# Fitting a nanobody to a helical surface of mixed chemistry

How do you cover greasy side chains without stranding the polar groups beside them? That is the problem on this largely helical site, where leucines, valines and isoleucines lie among amides and charges. The target is the domain amino terminal to an FKBP-type peptidyl-prolyl isomerase from Pasteurellaceae, and the binder is a nanobody. Every structure and outcome here is a computed prediction, untested by experiment.

Target sequence: MKKLMKPIFVCLTLAVLTACSSKSSWTRLNDSEVDQKSYAIAYGATAQTYADRVNESYDIDSFMNGVDDWYNKKVNLPVEQIRAMILNRLMDHNIYAYYSGVLYAADLQGNFNHLDPSCWDLVQTPSMTQGIHDAMLDIQKNKVRGDEYIKNGVEQILHLCVKTMVEDEHKQEVNSKAKGKKSAKAAQKQKSAK

Starting nanobody: QVQLQESGGGLVQPGGSLRLSCAASGFTFLIPEMRWYRQAPGEEREFVAFIIVGSDRTNYADSVKGRFTISRDNGKNTLYLQMNSLKPEDTAVYFCVAKPFMGPSSWGQGTQVTVSS

In silico complex, binder last:
Amino acid sequence: MKKLMKPIFVCLTLAVLTACSSKSSWTRLNDSEVDQKSYAIAYGATAQTYADRVNESYDIDSFMNGVDDWYNKKVNLPVEQIRAMILNRLMDHNIYAYYSGVLYAADLQGNFNHLDPSCWDLVQTPSMTQGIHDAMLDIQKNKVRGDEYIKNGVEQILHLCVKTMVEDEHKQEVNSKAKGKKSAKAAQKQKSAK
Amino acid sequence: QVQLQESGGGLVQPGGSLRLSCAASGFTFLIPEMRWYRQAPGEEREFVAFIIVGSDRTNYADSVKGRFTISRDNGKNTLYLQMNSLKPEDTAVYFCVAKPFMGPSSWGQGTQVTVSS
């Protein structure tokens, strides 16, 4: 139900409430609900991407709406079309921030595939969103964290992802050996028929 | 940004050994993968070895297997390449490469290894 899913969205009956709904589409978790590894890698990746960008200033609410919409599969435009749109500097500041958030969320997700396609299944997107948000705020305050909570969470997810990589590589070796045996049998059969 | 500085290159006789080091500085805690590449004069850069953080998972080019060993000291943010049984064809500039989780790979400036009698 639209009304049940977005009760604040009923604010659209007023122009001020439309601006209100554009302020936040994601929900901050209680500390006990945060998945540390998901939060930490999102925080670290965001700092790795944006900490050197001292002159870039995004409207963080618009940026985070883009991140949240991507992870909730609400973005229907292809990523490559969005990338082309961002190159056009005539775009409104808030819309630019929104689509920058979409592209960043997509790139972050895609970088898990560089390690192993199954690594994305190890994270929880609500905790990722919160980590991205907190990193963007901390970057603006020039106070990027590198404490033990962040370091341990990053280590945890990378360790789990490497474990998945080893398991998938082993499956591929078994399949390749089976295919090799089939090919050798076929070649011997052809020789025998001659 | 991650900054990389190689050291340990030099002139060595065939059959000799060298140990290359690569010191990483800057934003270093989210680098899942590090590599060595090399480039001989007039040739394209070629892969030598990689290591994955957290597992000692490594891989080597066929031309160096059994002679070279890649390793990493996470406490010192340092990558190593131990090169044994060196041959004249190992002569090249050796590059350290960091693949951060986000963004493009970072390359060191390279260190020269010359294997000559």

Numbering runs sequentially along each chain, with no antibody scheme. Each round alters the nanobody and is compared with the reference, the best design so far.

## Pro32Ile

What happens when a proline in CDR1, the first binding loop, becomes isoleucine? Predicted binding is stronger, and Ile32 joins the reference.

Both side chains touch the target's Leu158, so the differences lie nearby. Nanobody Leu30 gains target Val154 but loses Ala45 and a backbone hydrogen bond to Gln48, while the binder's Phe101 and Met102 reach Leu158 and Asp107, respectively. Removing proline's constraint may let the loops settle differently.

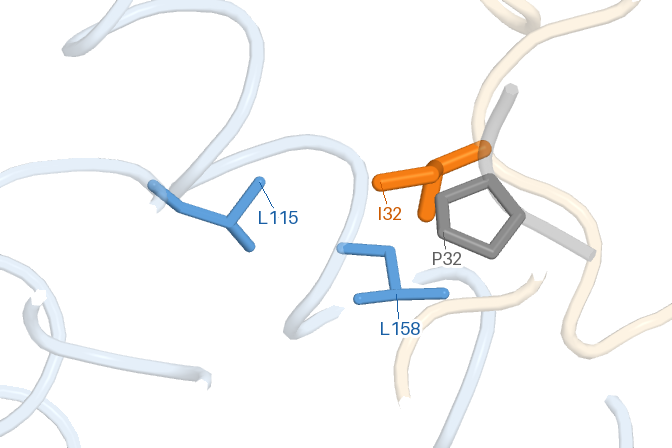
Pro32Ile beside target Leu115 and Leu158, with the old side chain gray, the new one orange and target residues blue. Throughout, dashed lines are the polar contacts of just the one model drawn; the text goes by what most predictions agree on, which may be fewer bonds.

## Phe29Asp

How does aspartate fare in place of this CDR1 phenylalanine? Predicted binding is much weaker.

The ring lies against the target's Ile150, Lys151 and Val154, whereas aspartate keeps only Lys151, without a salt bridge. A short, charged group probably covers this greasy patch poorly. Phe29 stays.

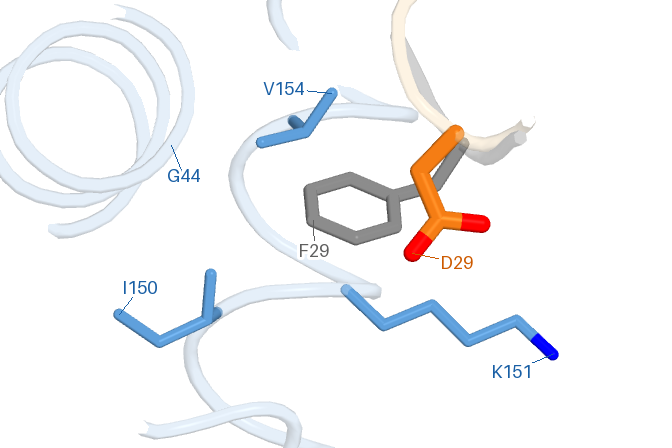
Phe29Asp with target Gly44, Ile150, Lys151 and Val154.

## Phe29Tyr

And tyrosine at the same position? This makes predicted binding stronger, and Tyr29 is carried forward.

Tyrosine retains the target's Ile150, Lys151 and Val154 and adds Gly44. Its hydroxyl makes no evident hydrogen bond, so the gain may come from a slightly longer side chain fitting more snugly.

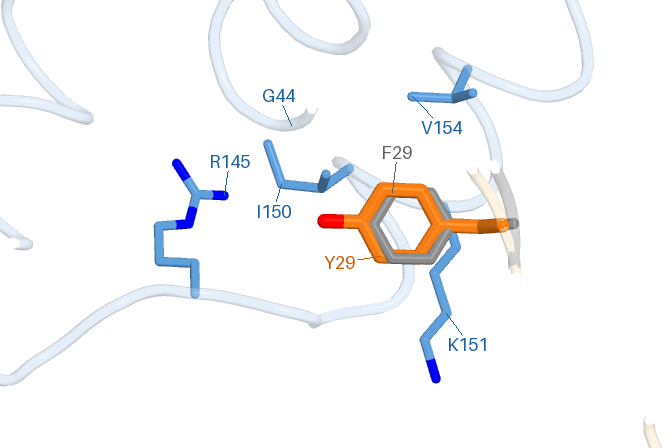
Phe29Tyr among target Gly44, Arg145, Ile150, Lys151 and Val154.

## Arg57Lys

Can lysine stand in for arginine in CDR2? Predicted binding is essentially unchanged, and the reference keeps Arg57.

Arginine forms a salt bridge with the target's Glu169, while lysine finds no lasting partner. The bridge seems to contribute little, perhaps because water competes for both charges.

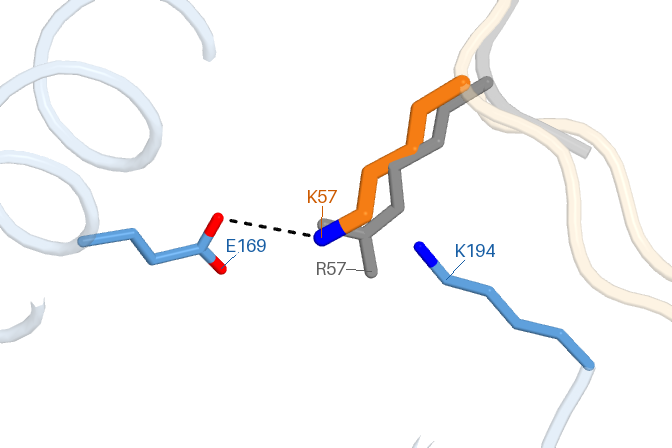
Arg57Lys with target Glu169 and Lys194.

## Phe101Trp

What does a larger ring do in CDR3? With tryptophan, predicted binding is weaker.

Phenylalanine nestles among the target's Ile41, Leu108, Asn111, Phe112, Leu115 and Leu158. Tryptophan reaches Ile157 and Cys161 but gives up Leu108 and Asn111, suggesting that its bulk forces a less favorable seat in the pocket. Phe101 remains.

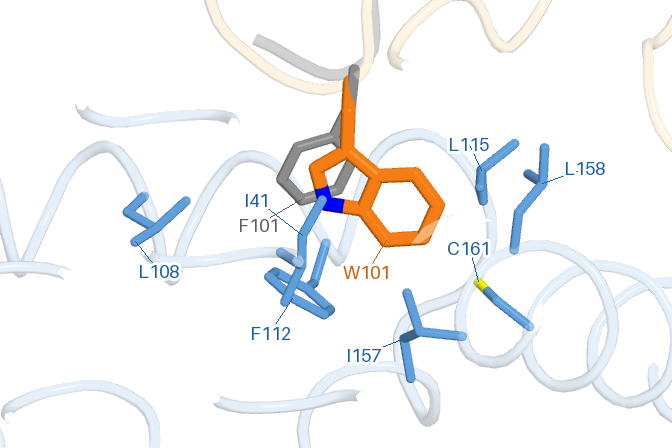
Phe101Trp amid target Ile41, Leu108, Phe112, Leu115, Ile157, Leu158 and Cys161.

## Glu33Arg/Gly103Ala

What follows from reversing a CDR1 charge while adding a methyl group in CDR3? The pair gives weaker predicted binding and is dropped.

Neither original residue has a lasting target contact. Arg33 now forms a salt bridge with the target's Glu169, and Ala103 grazes Gln48. But the nanobody shifts, its Phe101 losing target Leu158 and its Met102 losing Asp107. Those losses may outweigh the gains, though neither change can be blamed alone.

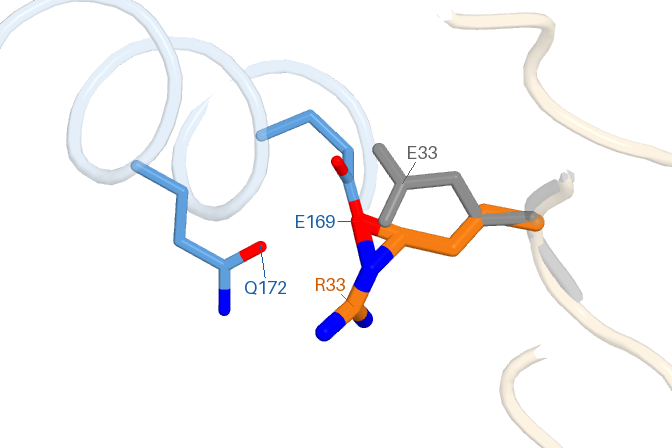
Glu33Arg near target Glu169 and Gln172, with the old binder laid onto the new pose.

## Phe101Leu

How does leucine do at position 101? Predicted binding becomes far weaker, so phenylalanine stays.

Leucine gains a backbone hydrogen bond to the target's Asn111 but no longer reaches Leu115 or Leu158. Next door, nanobody Met102 loses its backbone hydrogen bond to Gln48. Together with tryptophan, this suggests a pocket that needs the right shape as well as a greasy occupant.

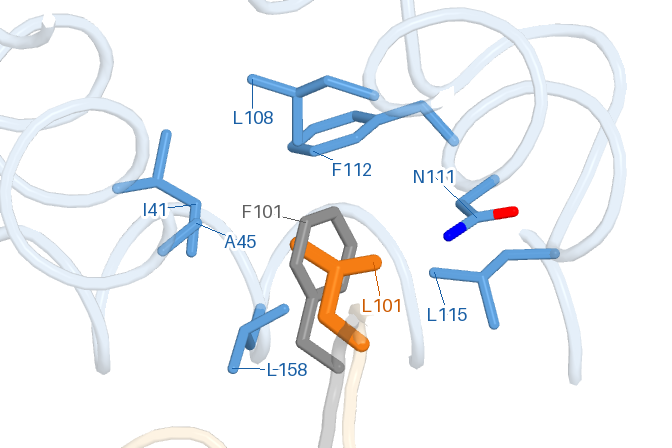
Phe101Leu with target Ile41, Leu108, Asn111, Phe112, Leu115 and Leu158.

## Arg57Tyr

Does an aromatic ring at position 57 make a difference? Predicted binding stays about level, and Arg57 is retained.

The pose shifts, and tyrosine trades the salt bridge with target Glu169 for contact with Val166 and His170. As with lysine, the position appears tolerant.

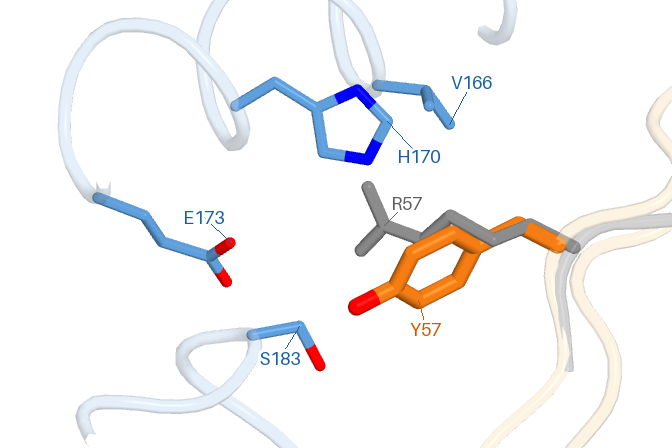
Arg57Tyr near target Val166, His170 and Glu173, with the old binder laid onto the new pose.

## Tyr29Arg

What if position 29 carries a positive charge? Predicted binding is far weaker, and the reference stands.

The complex cannot be placed reliably, so there are no trustworthy contacts to compare. Plausibly, a flexible cation replaces the ring poorly against the target's Ile150 and Val154, especially beside the like charge of Lys151.

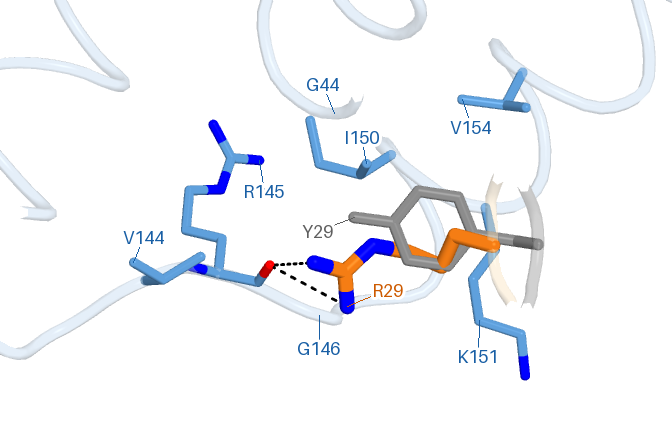
Tyr29Arg with target Gly44, Arg145, Ile150, Lys151 and Val154.

## Ser55Thr

Does an extra methyl group matter at this CDR2 serine? It leaves predicted binding much the same, and Ser55 stays.

Either residue only brushes the target's Val162, so the methyl presumably buries little new surface.

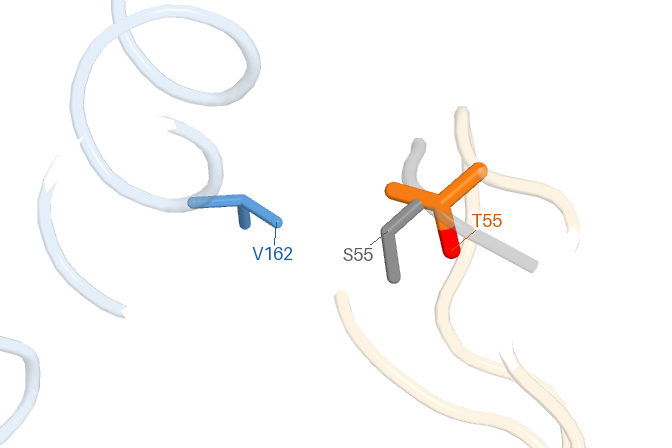
Ser55Thr beside target Val162.

## Tyr29Trp

How does position 29 take a double ring? Tryptophan makes predicted binding much weaker and is set aside.

It touches the same target residues as tyrosine: Gly44, Ile150, Lys151 and Val154. The contacts therefore do not explain the loss, although an awkward fit of the wider ring is possible.

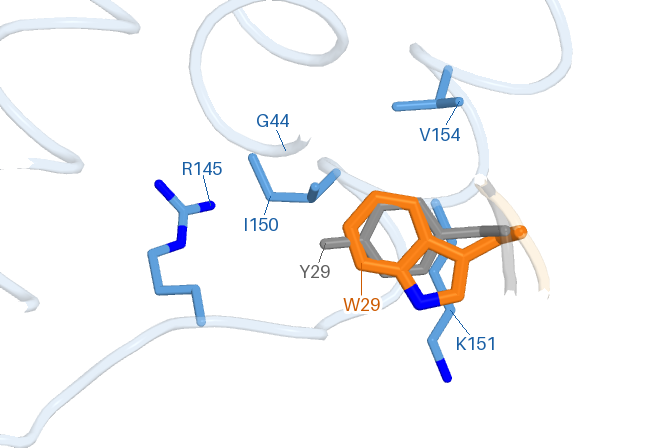
Tyr29Trp among target Gly44, Ile150, Lys151 and Val154.

## Tyr29Met

What about a flexible, nonpolar chain there? Again, predicted binding is far weaker, and tyrosine remains.

Methionine holds on to the target's Ile150 but loses Gly44, Lys151 and Val154. It apparently cannot cover the patch as a flat ring does.

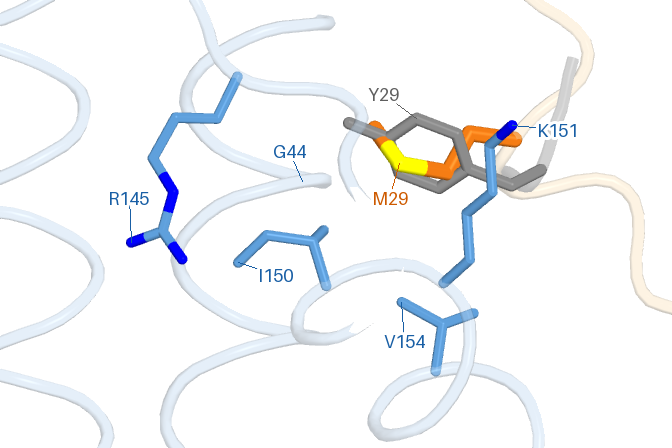
Tyr29Met with target Gly44, Ile150, Lys151 and Val154.

## Tyr29Ala

And if the side chain shrinks to a methyl group? Predicted binding is weaker, so the reference keeps Tyr29.

Alanine touches the target's Lys151 and Val154. Nanobody Phe27 takes over target Ile150, abandoning Ala47 and Gln48. That partial compensation may explain why alanine costs less than methionine, arginine or tryptophan: a vacancy could be easier to accommodate than a misfit.

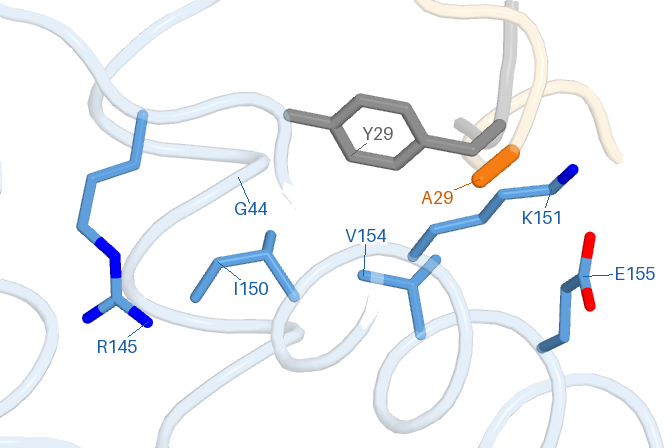
Tyr29Ala with target Gly44, Ile150, Lys151, Val154 and Glu155.

## Ile52Met/Gly54Tyr

What do methionine and tyrosine do together in CDR2? Predicted binding is stronger, and both enter the reference.

In the previous reference, neither position steadily touches the target. Now Met52 meets the target's Met165, while Tyr54 lies along Glu155, Leu158, His159 and Val162. Covering more of this helix probably helps, but the credit cannot be divided between the changes.

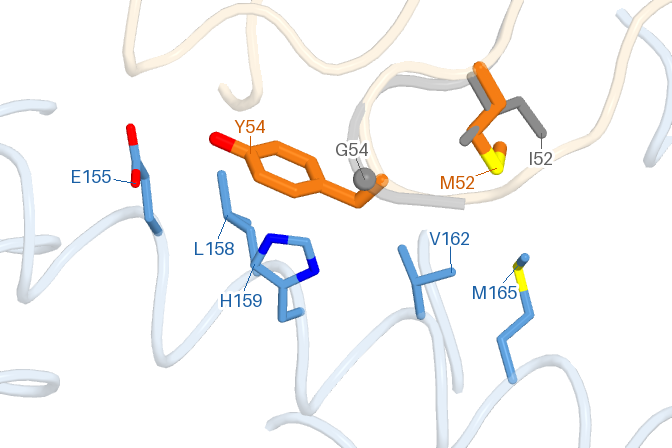
Ile52Met/Gly54Tyr against target Glu155, Leu158, His159, Val162 and Met165.

## Tyr54Trp/Met102Trp

How do tryptophans fare in CDR2 and CDR3 at once? The combination yields weaker predicted binding and is not kept.

Trp54 loses the target's His159. Trp102 preserves methionine's contacts with target Tyr104, Asp107, Leu108 and Asn111 and its backbone hydrogen bond to Gln48, adding Ala45 and a hydrogen bond to Thr49. The contacts do not clearly explain the decline, and neither change is tested alone.

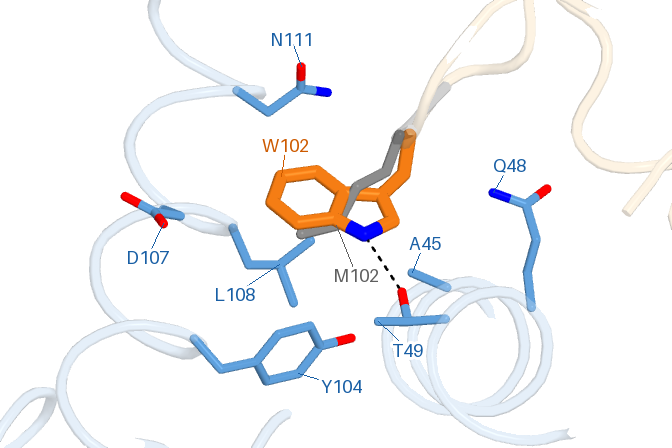
Met102Trp with target Ala45, Gln48, Thr49, Tyr104, Asp107, Leu108 and Asn111.

## What this target wants

The best design carries Phe29Tyr/Pro32Ile/Ile52Met/Gly54Tyr. Its interface is confidently modelled, and its predicted binding is much stronger than the starting nanobody's.

Final nanobody: QVQLQESGGGLVQPGGSLRLSCAASGFTYLIIEMRWYRQAPGEEREFVAFIMVYSDRTNYADSVKGRFTISRDNGKNTLYLQMNSLKPEDTAVYFCVAKPFMGPSSWGQGTQVTVSS

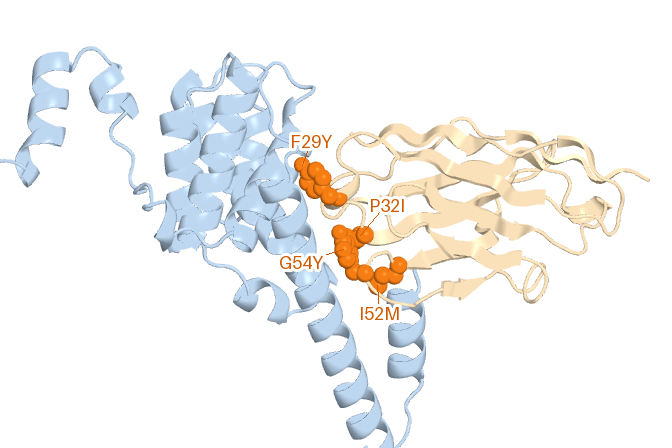
The final complex, target pale blue and nanobody pale orange, with side chains that differ from the start as orange spheres.

The predictions favor single aromatic rings at two nanobody positions: tyrosine at 29, over the target's Gly44, Ile150, Lys151 and Val154, and phenylalanine at 101, in the pocket lined by Ile41, Leu108, Phe112, Leu115 and Leu158.

Around them, the favored binder has isoleucine at 32 against target Leu158, and Met52 with Tyr54 along the helix from Glu155 to Met165. Its Phe27, Leu30 and Pro100 surround target Gln48, to which Met102 makes a backbone hydrogen bond. Positions 55 and 57 tolerate the alternatives tried, and a salt bridge to Glu169 appears optional.

The predictions argue against charged residues, methionine or alanine at 29, leucine at 101, tryptophan at either, and the pairs Glu33Arg/Gly103Ala and Tyr54Trp/Met102Trp. On this surface, they favor a well-fitted nonpolar shape over sheer bulk.